Designing a minibinder against an ArsR/SmtB family transcription factor

The target is an ArsR/SmtB family transcription factor from Fructobacillus.

Target sequence: MDKVTRAELVQLFKILASEKRLAILDKLSNRAYTVNELGEELQIEQSVLSHQLRRLRDEQVVQIEKTGRQVHYMLKDEHLSDLLDSAMDHGKHVTRQPI

Starting binder: SSLSKEELVEILKQIKKAAEELAEIPEFREKGERLAEGADSEIKRAKGMTDEQLLEGIKRLLKRRSFRRPEFLEEFLRRAGGLVERFYKEYVQ

The two are predicted to dock like this:
Amino acid sequence: MDKVTRAELVQLFKILASEKRLAILDKLSNRAYTVNELGEELQIEQSVLSHQLRRLRDEQVVQIEKTGRQVHYMLKDEHLSDLLDSAMDHGKHVTRQPI
Amino acid sequence: SSLSKEELVEILKQIKKAAEELAEIPEFREKGERLAEGADSEIKRAKGMTDEQLLEGIKRLLKRRSFRRPEFLEEFLRRAGGLVERFYKEYVQ
Repeated sequence: MDKVTRAELVQLFKILASEKRLAILDKLSNRAYTVNELGEELQIEQSVLSHQLRRLRDEQVVQIEKTGRQVHYMLKDEHLSDLLDSAMDHGKHVTRQPI
Repeated sequence: SSLSKEELVEILKQIKKAAEELAEIPEFREKGERLAEGADSEIKRAKGMTDEQLLEGIKRLLKRRSFRRPEFLEEFLRRAGGLVERFYKEYVQ
């Protein structure tokens, strides 16, 4: 793995190292969402949520899709979706054993 | 050659139905439920989408990691039917 790829991965994992951003990304792994829908489901104030989504968009983790008069957020690509899916499965396995 | 919005929505409905049936199988429940949610969301958004956006949305659904498992893909295609299978072969494979 070359230095450029390693640096990009470090930036990706820095972005993912946030409970709030992981919660957003978990929702987006299932479907596209508007800011309002995310705010309602995650109980995050919309100005805070918009800031997090801008951060994720600037780092190319999410993208937007304009559908009629609405703007939906989604994961940038299928590889990121696969990474998150695998990471979530691993997290369930290694965390405290739920009853 | 090109699929109309109505044809793309029909493909989505068949994907959703197959995903809901897969979700009744314990082995496939989580992946079936997530796929059904994704397909349902695209159906509900379809009115505001272009044909190209709908096409890419369907391709994104069918490129999910779960479809790399032969048993999931085979069971899905059996339930989804020939229209979805032809779409998969033309636009995804």

Every structure and outcome here is a computer prediction, and none was measured in the lab.

Trial 1. Q: The binder's Ser41, on its second helix, rests against the target's Arg31. What does S41W do? A: Computed binding goes down, so the starting design stays. Trp41 covers more of the target, reaching Arg31, Ala32 and His72, but the binder's Glu37 loses its salt bridge to Arg31, Arg45 leaves His72, and Gly48 loses a backbone hydrogen bond to the target's Gly68. In this setting, the large ring may cost its neighbours more than it adds.

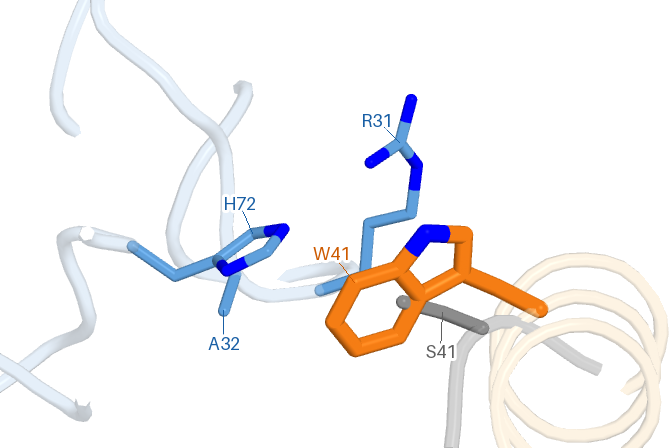
S41W beside the target's Arg31, Ala32 and His72, with the old side chain gray, the new one orange and target residues blue. Dashes in these pictures mark polar contacts in a single prediction; the description keeps to bonds found in a majority of the models.

Trial 2. Q: Ser41 touches the target's Arg31, while Glu56 on the binder's third helix and Ser66 in the following loop have no lasting hold on the target. How does S41W+E56R+S66R fare? A: It underperforms badly in silico. The model cannot place the binder reliably, so there are no contacts to interpret and no single change to blame.

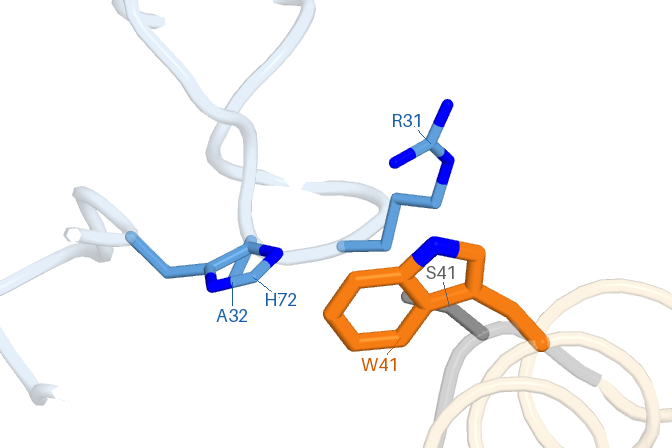
S41W with the target's Arg31, Ala32 and His72.

Trial 3. Q: On the binder's third helix, Arg60 grazes the target's Glu65 and Met74, and Lys63 lies against its Glu78. What if both change along with Ser41, in S41W+R60F+K63R? A: The predicted loss is large. No dependable arrangement of the complex emerges, which leaves the cause open.

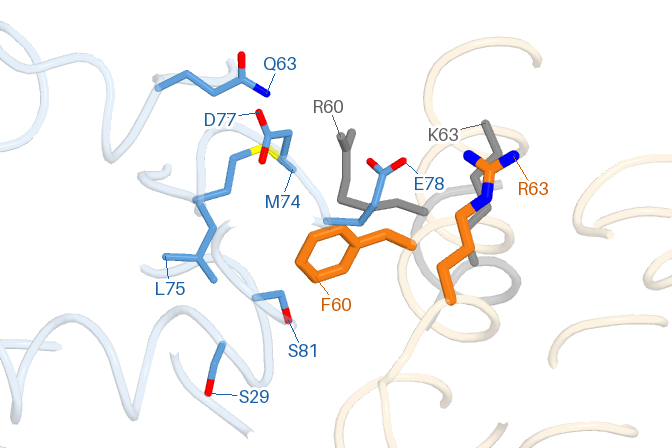
R60F and K63R near target residues including Ser29, Met74, Leu75 and Glu78.

Trial 4. Q: The binder's Gly48, at the end of the second helix, hydrogen-bonds backbone to backbone with the target's Gly68. Ser41 meets the target's Arg31, and Glu56 has no regular partner. What comes of S41W+G48E+E56R? A: This design is more likely to bind, by the model, and becomes the best design so far, carrying all three changes forward. Trp41 lies across the target's Arg31, Ala32 and His72, and Glu48 brushes its Thr67 and Gly68. Arg56 forms a salt bridge with the target's Glu65, and Lys63 gains one with Glu78. Swapping an acid for a base near Glu65 plausibly helps, but the credit belongs to the combination: Trp41 alone was a loss.

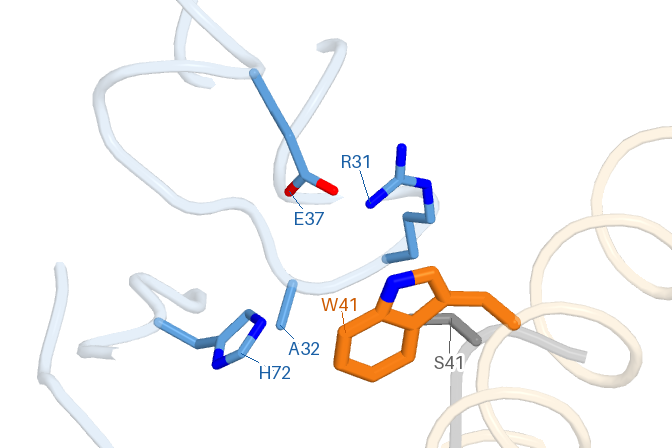
S41W among the target's Arg31, Ala32, Glu37 and His72.

Trial 5. Q: The binder's Glu30, on the second helix, pairs with the target's Lys92 while sitting near its like-charged Asp89. Arg45 pairs with the target's Glu65, and Gln53, on the third helix, touches Glu65 and hydrogen-bonds to the backbone of Lys66. What follows from E30D+R45E+Q53N? A: The modelled interaction gets much weaker. Asp30 keeps the Lys92 salt bridge, but Glu45 only skims Thr67 and His72, and the shorter Asn53 loses the backbone bond. An acid near Glu65 and reduced reach at 53 could both contribute.

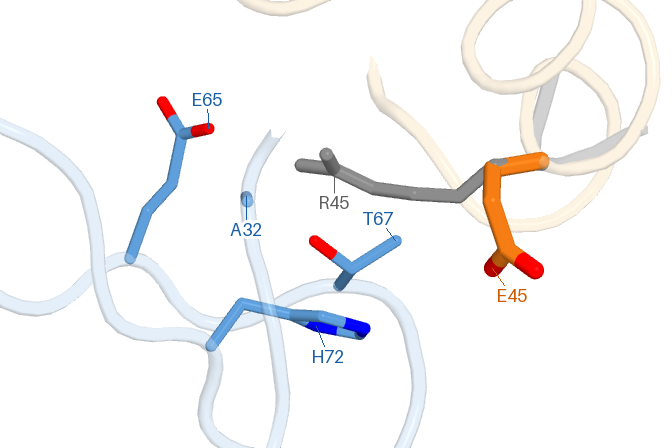
R45E with the target's Ala32, Glu65, Thr67 and His72.

Trial 6. Q: The binder's Glu37, on the second helix, hydrogen-bonds to the target's Asn30, Glu48 lightly meets Thr67 and Gly68, and Arg56 pairs with Glu65. How does E37V+E48R+R56V compare? A: Computed binding drops sharply. Val37 leans on the target's Arg31 and Arg48 on Thr67, but Val56 finds no partner, and Gln53 lets go of Glu65 and Lys66. Valine's side chain can form neither hydrogen bonds nor salt bridges, so the lost polar links are a likely cause.

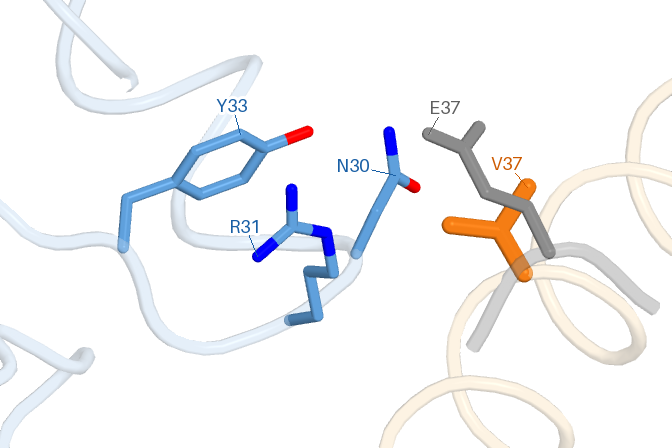
E37V beside the target's Asn30, Arg31 and Tyr33.

Trial 7. Q: The binder's loop residue Ser66 makes no consistent contact with the target. What does S66R do on its own? A: It brings a large predicted loss. Arg66 finds no partner either, and the binder's Lys31 loses its salt bridges to the target's Asp85 and Asp89. The effect seems indirect, perhaps through reshaping an already arginine-rich loop. This change may also have contributed to the result of trial 2.

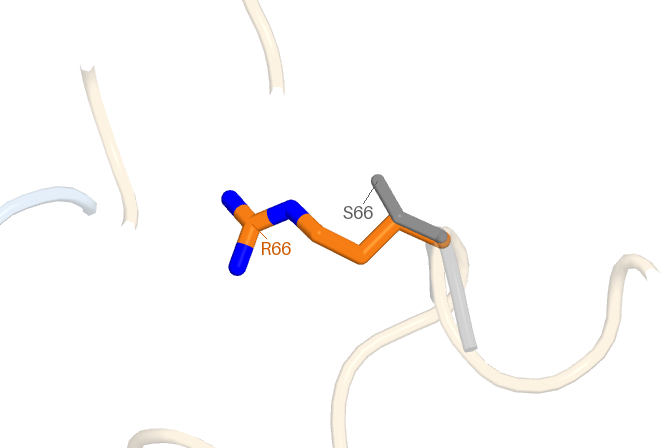
S66R, with no target residue close enough to be drawn.

Trial 8. Q: In that loop, Arg64 hydrogen-bonds to the backbone of the target's Asn30, while Arg65 lies against Asp85 and Ser86 and pairs with Asp85 and Asp89. Glu48 is in light contact with Thr67 and Gly68. What is the result of E48R+R64H+R65L? A: The binder is far less likely to bind, by the model, which finds no trustworthy placement for it. Removing positive charge opposite an acidic helix is a reasonable suspect, though the changes are not separated.

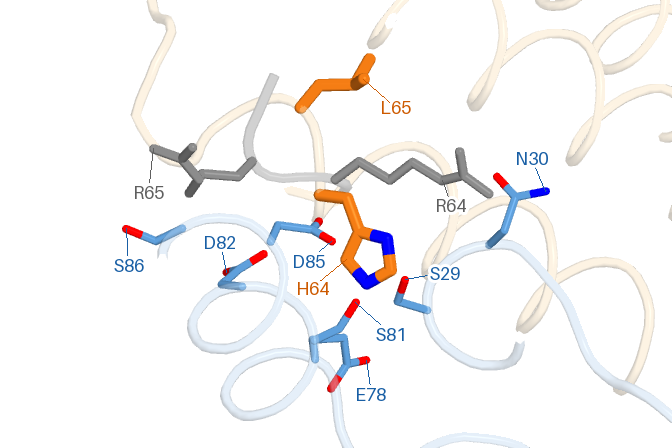
R64H and R65L near target residues including Asn30, Asp82, Asp85 and Ser86.

Trial 9. Q: The binder's Arg60 just reaches the target's Met74. How does R60F fare alone? A: It underperforms by a wide margin in silico. Phe60 settles against the target's Ser29 and Ser81, while the binder's Arg65 loses its salt bridge to Asp85. A nonpolar ring may be a poor match for these small polar residues, and it removes a positive charge facing a largely acidic surface.

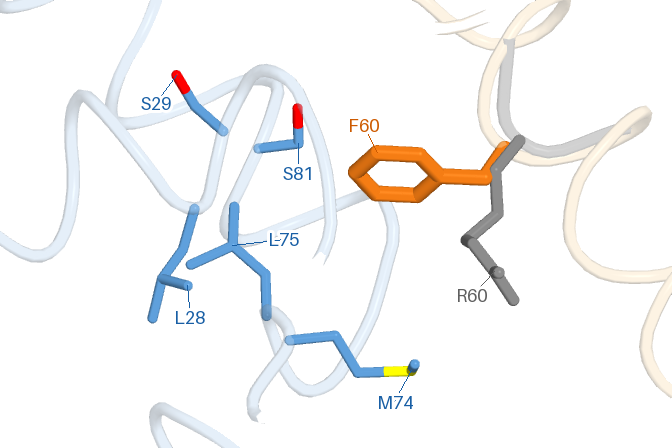
R60F with the target's Leu28, Ser29, Met74, Leu75 and Ser81.

Trial 10. Q: The binder's Gly38, on the second helix, grazes the target's Asn30, Arg56 pairs with Glu65, and the loop's Arg68 pairs with Asp82. What happens with G38A+R56N+R68E? A: The modelled interaction gets weaker. Ala38 fits against Asn30, but Asn56 and Glu68 hold nothing, and the binder's Lys31 and Arg65 both lose their salt bridges to Asp85. A methyl group's extra contact probably cannot repay the lost charge pairing.

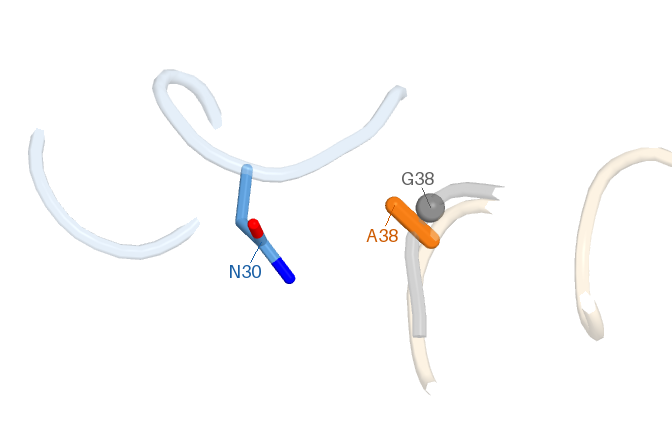
G38A next to the target's Asn30.

Trial 11. Q: The binder's Arg68 forms a salt bridge with the target's Asp82. What does R68G do by itself? A: Computed binding falls steeply. Gly68 makes no lasting contact, and although Arg65 gains a backbone hydrogen bond with Asp82, it and Lys31 no longer pair with the target's Asp85. Arg68 appears to steady a wider network of charges, and glycine may also loosen the loop.

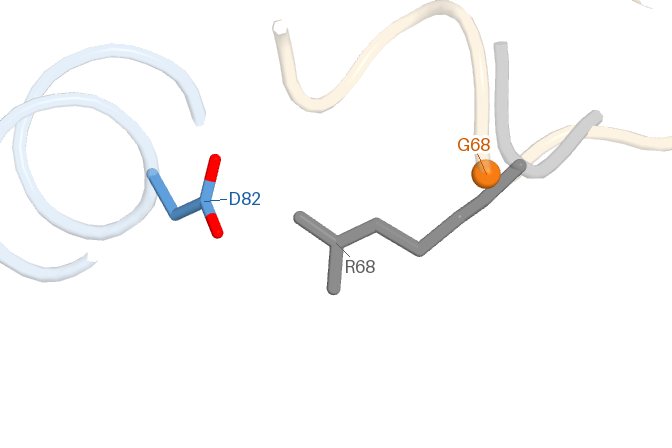
R68G with the target's Asp82.

Trial 12. Q: The binder's Trp41 covers the target's Arg31, Ala32 and His72, Arg45 pairs with Glu65, and Arg65 with Asp85 and Asp89. Where does W41L+R45H+R65Y lead? A: To a large predicted loss, with the binder's position left uncertain. As in trial 8, Arg65 is among the residues replaced, which hints at its importance without establishing it.

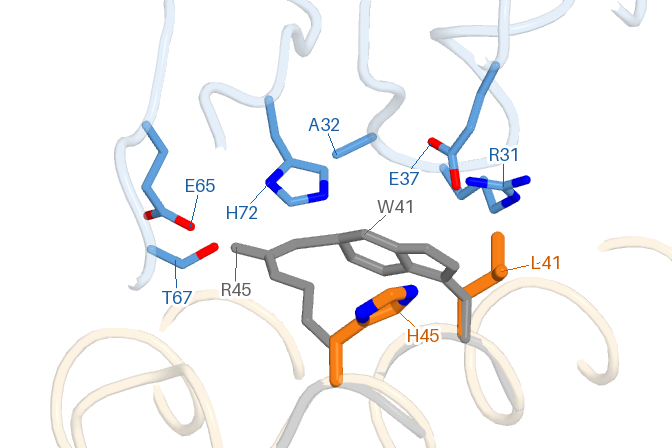
R45H and W41L, overlaid on the earlier design's pose, near target residues including Arg31, Glu65, Thr67 and His72.

Trial 13. Q: The binder's Glu37 hydrogen-bonds to the target's Asn30. What is the effect of E37D, which keeps the charge and shortens the side chain? A: The design is less likely to bind, by the model. Asp37 only brushes Asn30, and the hydrogen bond is gone. Since valine also lost this bond, the position seems to need both a polar tip and enough length to deliver it.

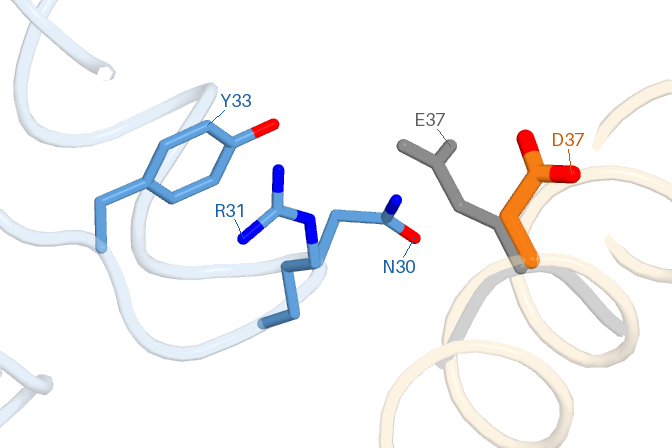
E37D beside the target's Asn30, Arg31 and Tyr33.

Trial 14. Q: The binder's Arg45, on the second helix, forms a salt bridge with the target's Glu65. What does R45M do? A: It strongly outperforms in silico and becomes the best design so far, so Met45 is carried forward. The salt bridge goes, and Met45 rests against the target's Thr67. A flexible, nonpolar chain suits threonine's methyl group, and with Arg56 already serving Glu65, a second arginine may have been redundant or crowding. The glutamate and histidine tried here were more polar, though both came with other changes.

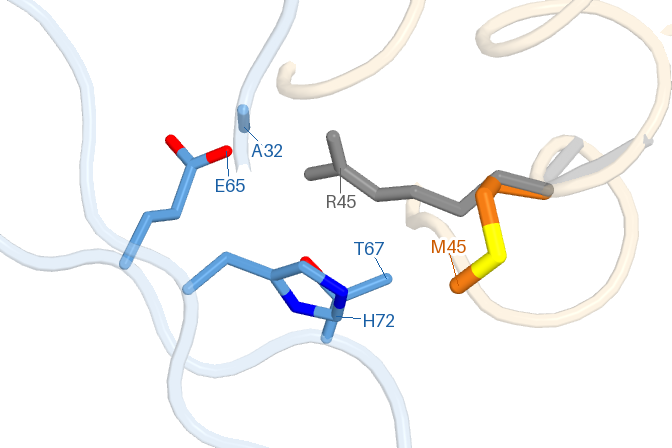
R45M with the target's Ala32, Glu65, Thr67 and His72.

Trial 15. Q: The binder's Glu30 lies against the target's Lys92 and pairs with it, but is also close to the negative Asp89. How does E30M fare? A: The modelled interaction weakens greatly. Met30 still touches Lys92 and removes the like-charge encounter, but cannot form the salt bridge. The attraction to Lys92 apparently outweighs any repulsion from Asp89.

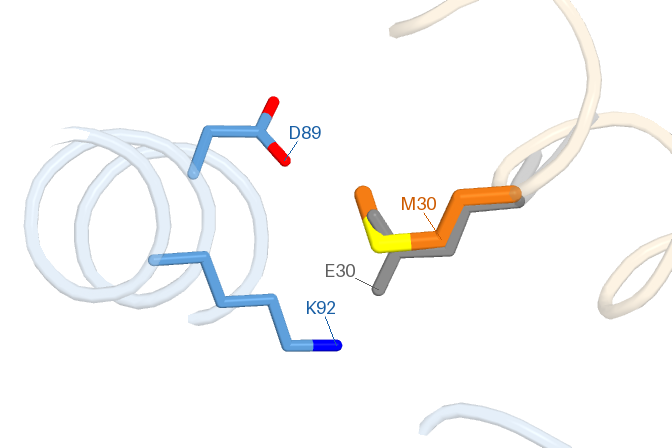
E30M with the target's Asp89 and Lys92.

Trial 16. Q: The binder's Arg60 makes only glancing contact with the target's Glu65 and Met74. What comes of R60M? A: Computed binding goes down. Met60 lies against the target's Asp77 and Glu78, where it offers no complementary charge. The binder's Arg34 also loses its hydrogen bond to the backbone of Asp26, and Glu37 its bond to Asn30. As with phenylalanine, added contact at 60 seems to unsettle polar links elsewhere.

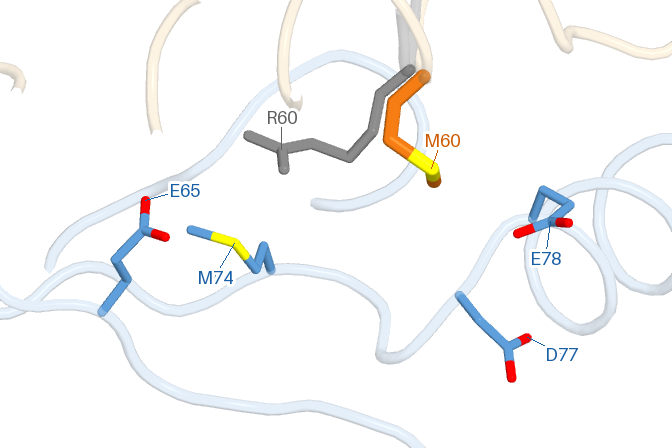
R60M among the target's Glu65, Met74, Asp77 and Glu78.

Trial 17. Q: The binder's Glu48 now sits against the target's Thr67 and bonds through its backbone to Gly68. Arg60 skims Glu65 and Met74, and Arg68 pairs with Asp82. How does E48K+R60Y+R68Q compare? A: The predicted loss is large. Lys48 keeps Thr67 but not the backbone bond, and Tyr60 reaches Leu75 and hydrogen-bonds to the backbone of Leu28. Gln68 hardly meets Asp82, and the binder's Lys31 loses its salt bridge to Asp85. This fits the earlier losses at 60 and 68, although the share of each change is unknown.

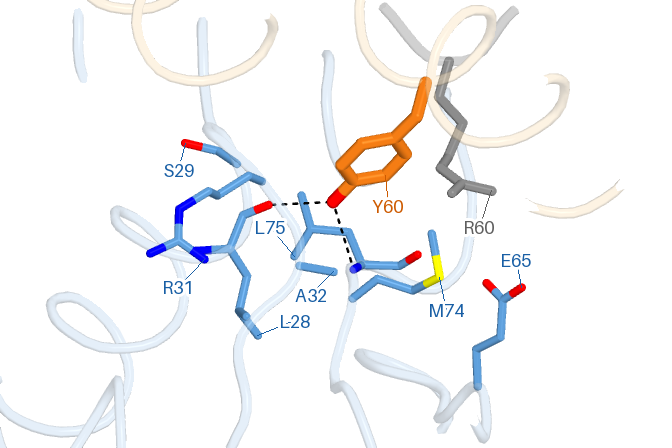
R60Y near target residues including Leu28, Glu65, Met74 and Leu75.

Trial 18. Q: The binder's Arg34, on the second helix, forms a salt bridge with the target's Asp26 and hydrogen-bonds to that residue's backbone, to Ser29 and to Asn30. What does R34L do? A: The binder becomes much less likely to bind, by the model. Leu34 retains only a nonpolar contact with Asn30, and Glu37 no longer lies against that residue. Arginine's charged tip can donate hydrogen bonds in several directions, which probably makes it hard to replace at this polar helix end.

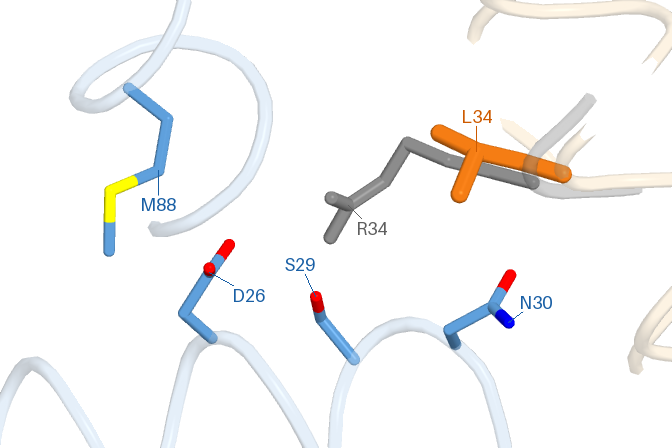
R34L with the target's Asp26, Ser29, Asn30 and Met88.

Trial 19. Q: The binder's Glu30 pairs with the target's Lys92, Glu48 meets Thr67 and Gly68, and Arg68 pairs with Asp82. What is the outcome of E30A+E48Q+R68K? A: It underperforms heavily in silico. Lys68 preserves the Asp82 salt bridge and Gln48 the backbone bond to Gly68, but Ala30 loses touch with the target, and Arg34 loses its hold on Asp26. Given trial 15, the missing acid at 30 is a likely contributor, though it is not isolated here.

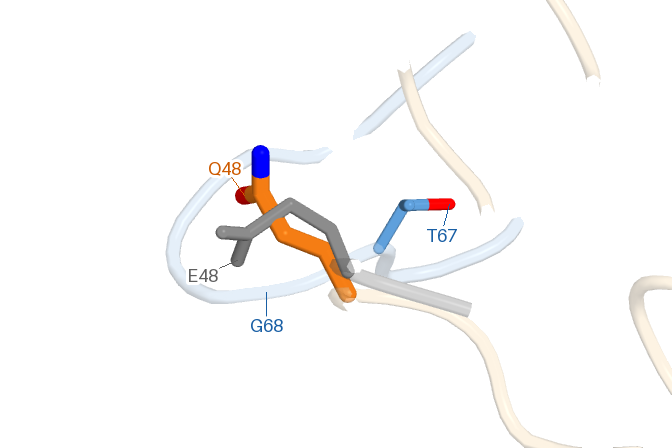
E48Q beside the target's Thr67 and Gly68.

The best design overall comes from trial 14 and carries S41W+R45M+G48E+E56R. It is far more likely to bind than the starting design, by the model, and its interface is predicted with confidence.

Final binder: SSLSKEELVEILKQIKKAAEELAEIPEFREKGERLAEGADWEIKMAKEMTDEQLLRGIKRLLKRRSFRRPEFLEEFLRRAGGLVERFYKEYVQ

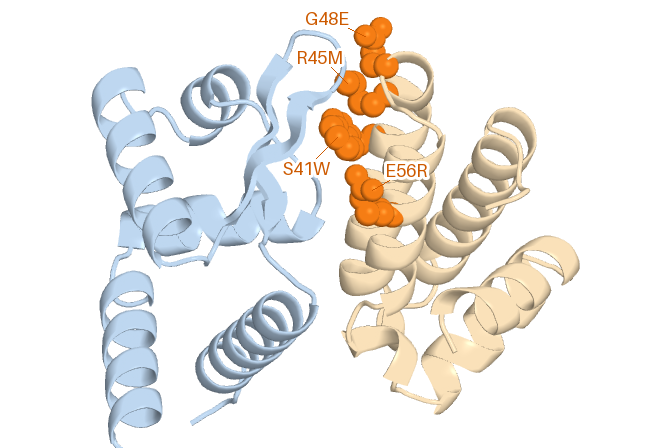
The whole final complex, with the target pale blue, the binder pale orange and the side chains that differ from the start as orange spheres.

For this target, the predictions favor a largely charged and polar interface with a small nonpolar patch. Opposite the target's Asp82, Asp85 and Asp89, they favor positive side chains on the binder: Lys31, Arg65 and Arg68. The binder's Glu30 supplies an acid for the target's Lys92. Around the target's Asp26, Ser29 and Asn30, they favor long hydrogen-bonding side chains, namely Arg34 and Glu37, with Arg64 alongside. Single changes support the choices at 30, 34, 37 and 68, while the others rest on contacts or combined changes.

Toward the target's strands, the clearest predicted gain comes from a flexible nonpolar residue, Met45, against Thr67. It was found with Arg56 already pairing with the target's Glu65 and Gln53 bonding to the backbone of Lys66. Trp41, over the target's Arg31, Ala32 and His72, is favored only in combination, having entered with Glu48 and Arg56.

The predictions argue against shortening Glu37, putting nonpolar residues at 30, 34 or 60, stripping positive charge from the loop, or adding an arginine at 66. Extra contact is a poor guide by itself, since several changes touched more of the target while salt bridges and hydrogen bonds elsewhere came undone.